# Side-chain swaps in a nanobody directed at a bacterial nucleotidyltransferase domain

Target sequence: MTPQHYPEDQLKADILSIAKKHFDLLTTKIFIFGSRATDKGDDRSDIDLGIESNPPISLDSLQKFKEELDNLNTLYTIDVVNFNQVSSEFNKVASQKKIYLN

Starting nanobody (VHH) sequence: QVQLVEYGGGSVQAGGYLRLSCVASGSVSRILVAGWYRQAPGKERELVASIFKDGDTFYADSVKGRFTISRDNAKNTVYLQMNSLKPEDTAVYYCAAIWTDRPGETYWGQGTQVTVSS

The target was a bacterial polymerase beta nucleotidyltransferase domain-containing protein, possibly a single domain of it. All structures and binding changes were computed, and none was measured in the laboratory. Residues are numbered sequentially along each chain, not by an antibody scheme.

The site on the target comprised helical K20, the loop from F23 to T27, K29 on a strand, and the C-terminal residues Y100 to N102. In the starting model, nanobody V33, Y37, A96, I98 and T106 surrounded target L26, while framework residues Y37 and L47 met target D24. CDR2 faced target K20, and CDR3 ran alongside the target's C terminus.

## Round 1: D56Y

D56Y made no appreciable difference to predicted binding and was not kept. The CDR2 aspartate had formed a salt bridge with target K20, whereas tyrosine lay against both K20 and K21. The added packing may have offset the lost charge pair.

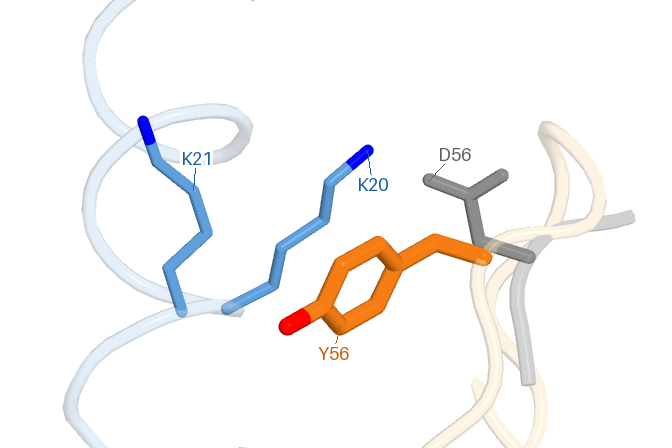
D56Y beside target K20 and K21, with the old side chain in gray, the new in orange and target residues in blue. Throughout, dashed lines are the polar contacts of just the one model drawn; a bond that most other predictions lack is treated as absent in the text.

## Round 2: G104Q

The G104Q variant was predicted to bind far less strongly than the current lead, still the starting design. This CDR3 glycine had shared a main-chain hydrogen bond with target N102, and the variant could not be placed reliably. A side chain here may crowd the target or disfavor the backbone shape that the bond requires.

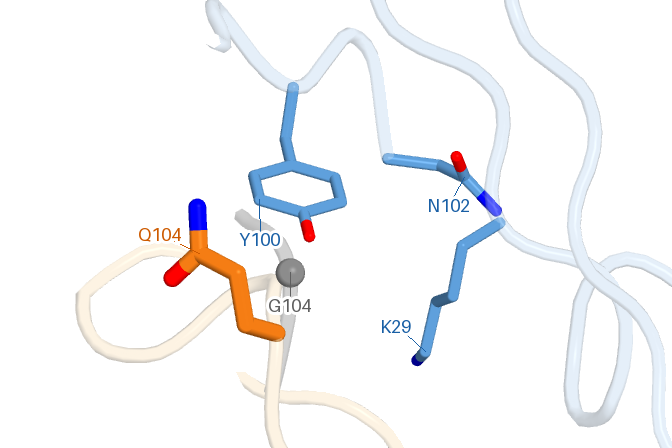
G104Q with target K29, Y100 and N102.

## Round 3: D54L+G104R

With D54L+G104R, the complex was expected to form far less readily. No dependable binding geometry emerged. Leucine could not maintain the salt bridge from CDR2 D54 to target K20, and arginine replaced the glycine next to target N102. Round 2 suggested that losing the glycine might suffice, although the swaps were not separated.

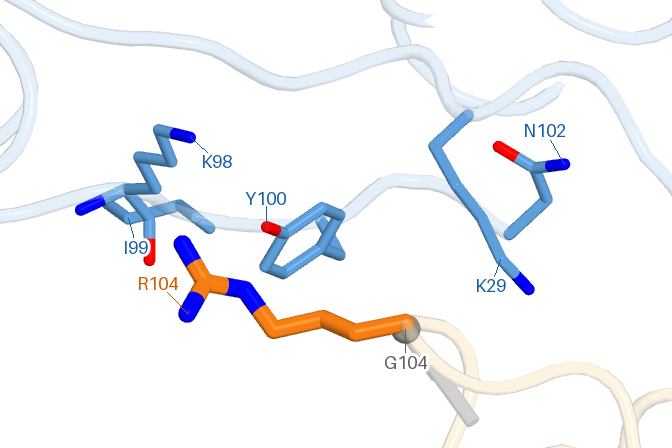
G104R overlaid on the earlier design's pose, with target K29, K98, I99, Y100 and N102.

## Round 4: G35L

The G35L variant was a far weaker predicted binder than the current lead. G35, in CDR1, had only grazed target L26. The variant's placement was uncertain, but leucine plausibly filled space that the target side chain needed.

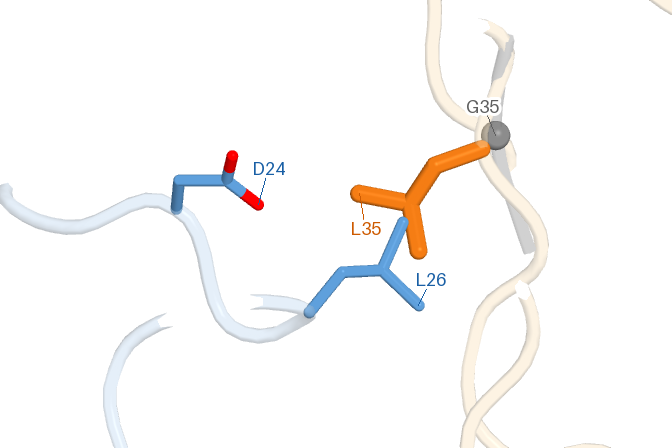
G35L overlaid on the earlier pose, with target D24 and L26.

## Round 5: F52Y+W99F

F52Y+W99F strengthened predicted binding, and this variant became the current lead. In CDR2, Y52 rested against target K20 and L25 as phenylalanine had, preserving an aromatic face against their aliphatic carbons. CDR3 position 99 had no persistent target contact before or after, and nanobody V33 lost its contact with target L25. These contacts did not explain the gain, and neither swap could be credited alone.

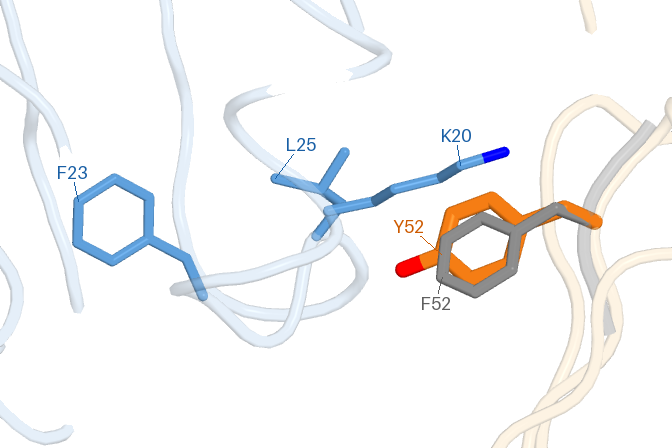
F52Y with target K20, F23 and L25.

## Round 6: P103L

In the model, the P103L variant bound far less strongly than the current lead. The CDR3 proline had sat against target Y100 and N102, and the variant found no convincing position. Proline's rigidity may have helped this loop to align the neighboring G104.

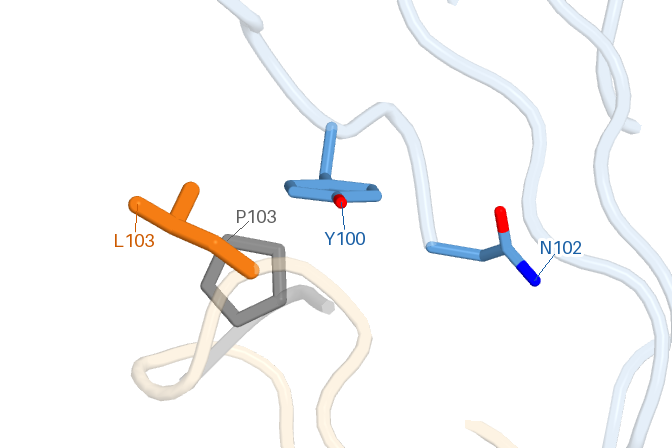
P103L overlaid on the earlier pose, with target Y100 and N102.

## Round 7: Y52D+D54A+A96P

After Y52D+D54A+A96P, the complex was predicted to form far less readily, and its arrangement was unresolved. The swaps removed the ring lying on target K20 and L25, eliminated a salt bridge to K20, and put a backbone-constraining proline beside target L26. Any of these could have contributed.

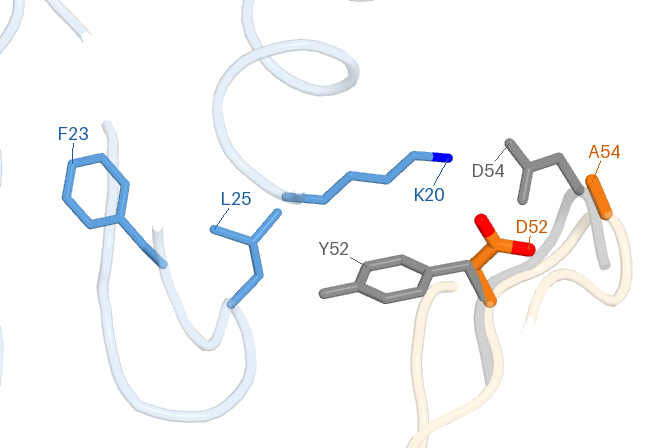
Y52D+D54A overlaid on the earlier pose, with target K20, F23 and L25.

## Round 8: D101N

The D101N variant was about equal to the current lead in predicted binding and was not adopted. Neither aspartate nor asparagine at this CDR3 position touched the target consistently, which may be why removing the charge mattered little.

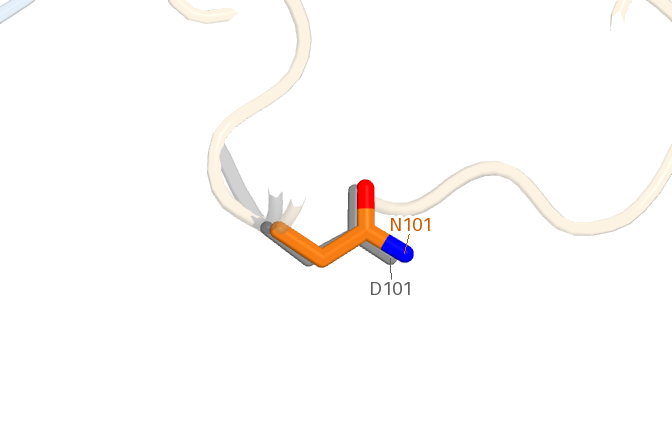
D101N, with no target residue near enough to be drawn.

## Round 9: A34E

A34E made computed binding much weaker, leaving no trustworthy placement. A34, in CDR1, had been at the fringe of target L26. A larger, charged side chain probably fitted poorly near this hydrophobic patch or disturbed the nanobody's own packing.

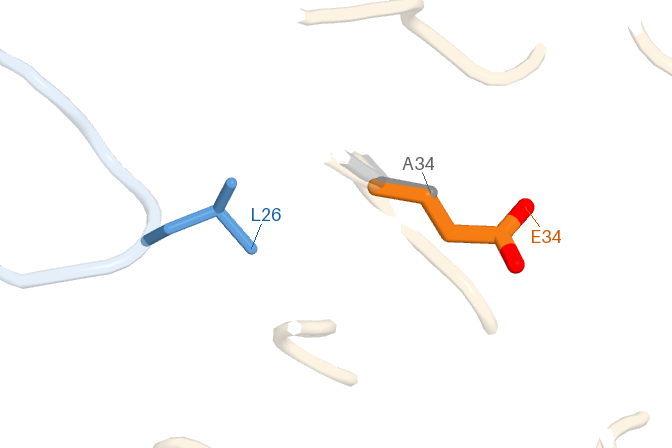
A34E overlaid on the earlier pose, with target L26.

## Round 10: T100V+P103L

The T100V+P103L variant was expected to bind far less strongly than the current lead, and its orientation was uncertain. CDR3 T100 had made no lasting target contact, while P103 had lain against target Y100 and N102. Exchanging the threonine hydroxyl for a methyl group evidently did not offset the loss seen in round 6.

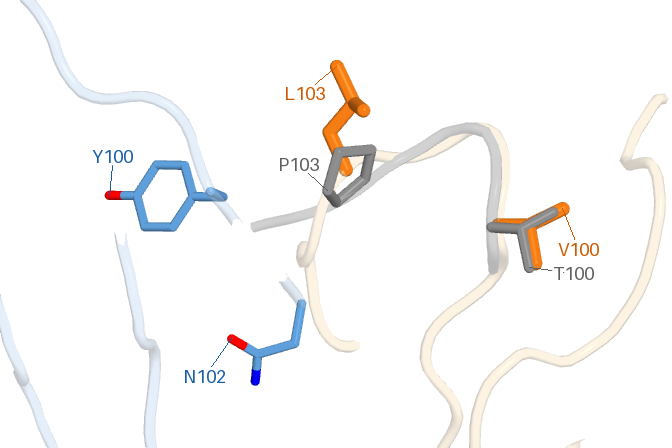
T100V+P103L overlaid on the earlier pose, with target Y100 and N102.

## Round 11: L32R

With L32R, the modelled complex formed less readily. The CDR1 leucine had rested on target N102. Arginine kept that contact and added a hydrogen bond to the main chain of target L101, so the contacts alone did not account for the decline. Confining a long, charged side chain may have cost more than the bond returned.

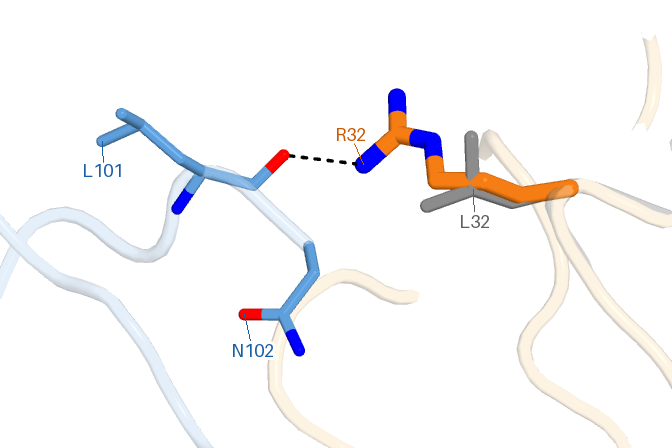
L32R with target L101 and N102.

## Round 12: K53L

The K53L variant was a stronger predicted binder than the current lead and replaced it. Neither residue at this CDR2 position engaged the target steadily, so any explanation was indirect. Removing a positive charge may have made the loop, which carried D54 and D56, a better electrostatic partner for target K20.

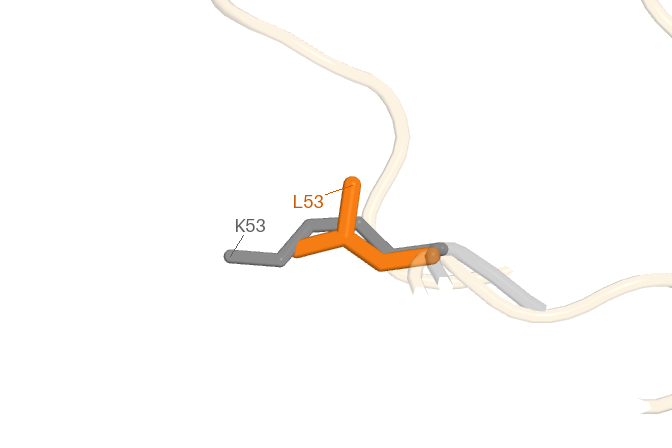
K53L, with no target residue near enough to be drawn.

## Round 13: S50K+D54L+A96N

S50K+D54L+A96N greatly weakened predicted binding, and no reliable complex emerged. Nanobody S50 had brushed target L26 and A96 had sat against it, so the swaps brought larger charged or polar groups toward a hydrophobic side chain. The salt bridge from D54 to target K20 was also removed. These effects could not be separated.

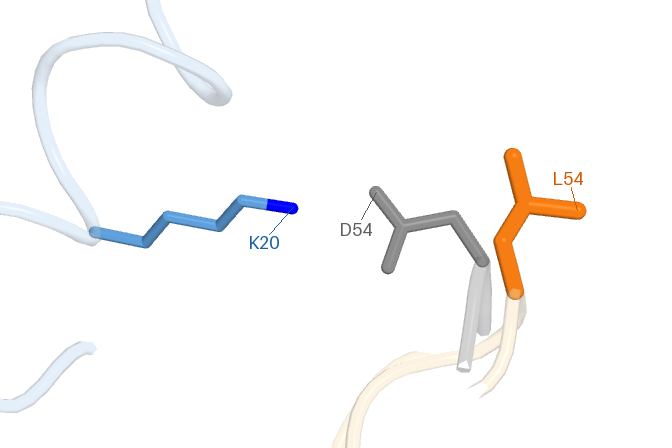
D54L overlaid on the earlier pose, with target K20.

## Round 14: T100V+D101N+P103L

The T100V+D101N+P103L variant was predicted to bind more strongly and became the current lead. L103 lay against target Y100 and N102 as proline had, while nanobody positions 100 and 101 still made no persistent target contact.

This variant differed from that of round 10 only by D101N and the inherited K53L. Neutralizing position 101 may have let CDR3 accommodate leucine, but a contribution from K53L could not be excluded, and the contacts did not settle the question.

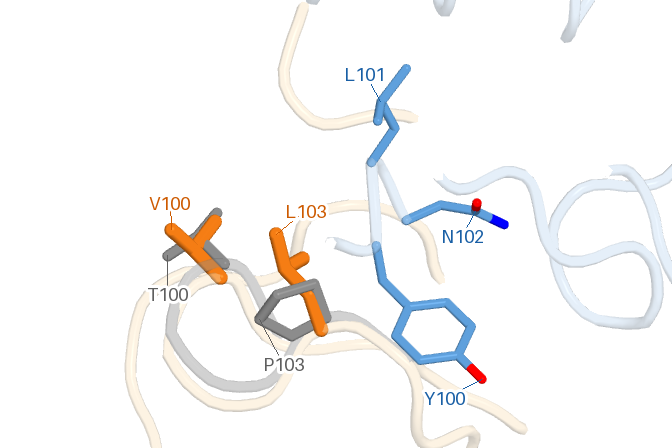
T100V+P103L with target Y100, L101 and N102.

## Round 15: D56K+L103Y+T106V

Upon D56K+L103Y+T106V, the complex was expected to form far less readily, and its geometry was poorly defined. Lysine put a like charge where D56 had paired with target K20, and tyrosine added bulk beside target Y100 and N102. Valine lacked the hydroxyl of CDR3 T106, which had hydrogen-bonded to target K29 and the main chain of L26. Each was a plausible cause.

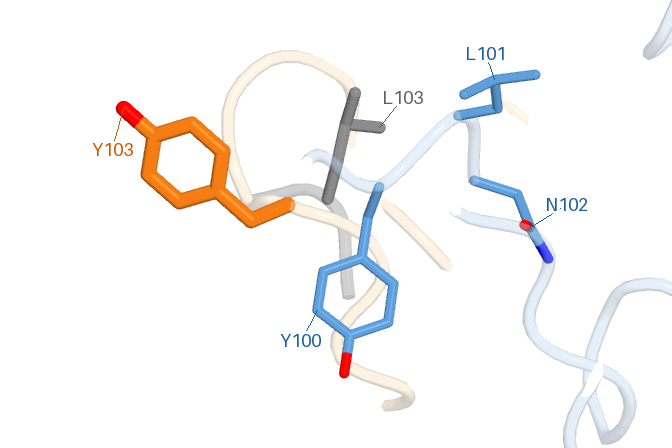
L103Y overlaid on the earlier pose, with target Y100, L101 and N102.

## Round 16: L103Y+G104E+T106L

The L103Y+G104E+T106L variant was a far weaker predicted binder than the current lead and could not be positioned with confidence. It enlarged residue 103, replaced the glycine bonded to target N102, and removed the threonine hydroxyl facing target L26 and K29. The result agreed with earlier swaps of G104 without isolating that position.

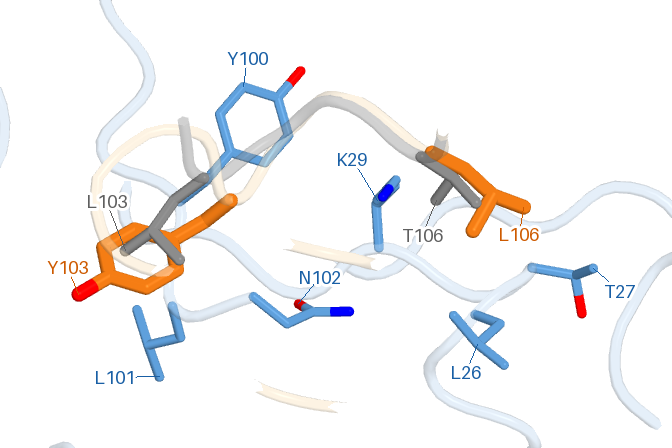
L103Y+T106L overlaid on the earlier pose, with target L26, T27, K29, Y100, L101 and N102.

## The resulting design: F52Y+K53L+W99F+T100V+D101N+P103L

The best design was the round 14 variant, which also carried the swaps of rounds 5 and 12. It was predicted to bind far more strongly than the starting nanobody, and its interface was modelled with confidence.

Final nanobody sequence: QVQLVEYGGGSVQAGGYLRLSCVASGSVSRILVAGWYRQAPGKERELVASIYLDGDTFYADSVKGRFTISRDNAKNTVYLQMNSLKPEDTAVYYCAAIFVNRLGETYWGQGTQVTVSS

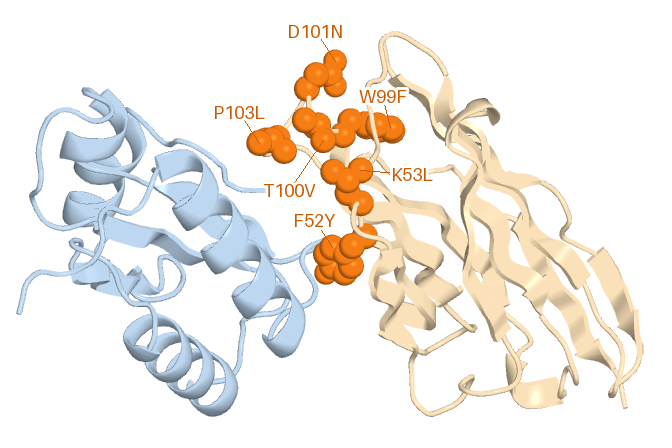
The final complex, with the target in pale blue, the nanobody in pale orange and side chains that differ from the start as orange spheres.

## What the predictions favored at this target

The predictions favored a largely hydrophobic surround for target L26, built from nanobody V33, Y37, I98 and T106, with Y37 also hydrogen-bonding to target D24 and L47 resting against it. Nanobody positions 34 and 35 were best left small. The same may hold for 50 and 96, which were changed only in combination.

At target K20, the favored CDR2 offered an aromatic ring at 52, leucine rather than lysine at 53, and aspartates at 54 and 56. Tyrosine was tolerated at 56, and D54 was never tested alone.

Along the target's C terminus, the models favored nonpolar L32 and I98 against target N102, and glycine at 104 for the main-chain hydrogen bond. Nearby, threonine at 106 supplied bonds to target L26 and K29. Position 103 suited proline, or leucine when accompanied by L53, V100 and N101, so a swap disfavored in one sequence could belong to a better design in another.

The changes to avoid, on these predictions, were a larger residue at 104, bulk or charge beside target L26, and arginine at 32.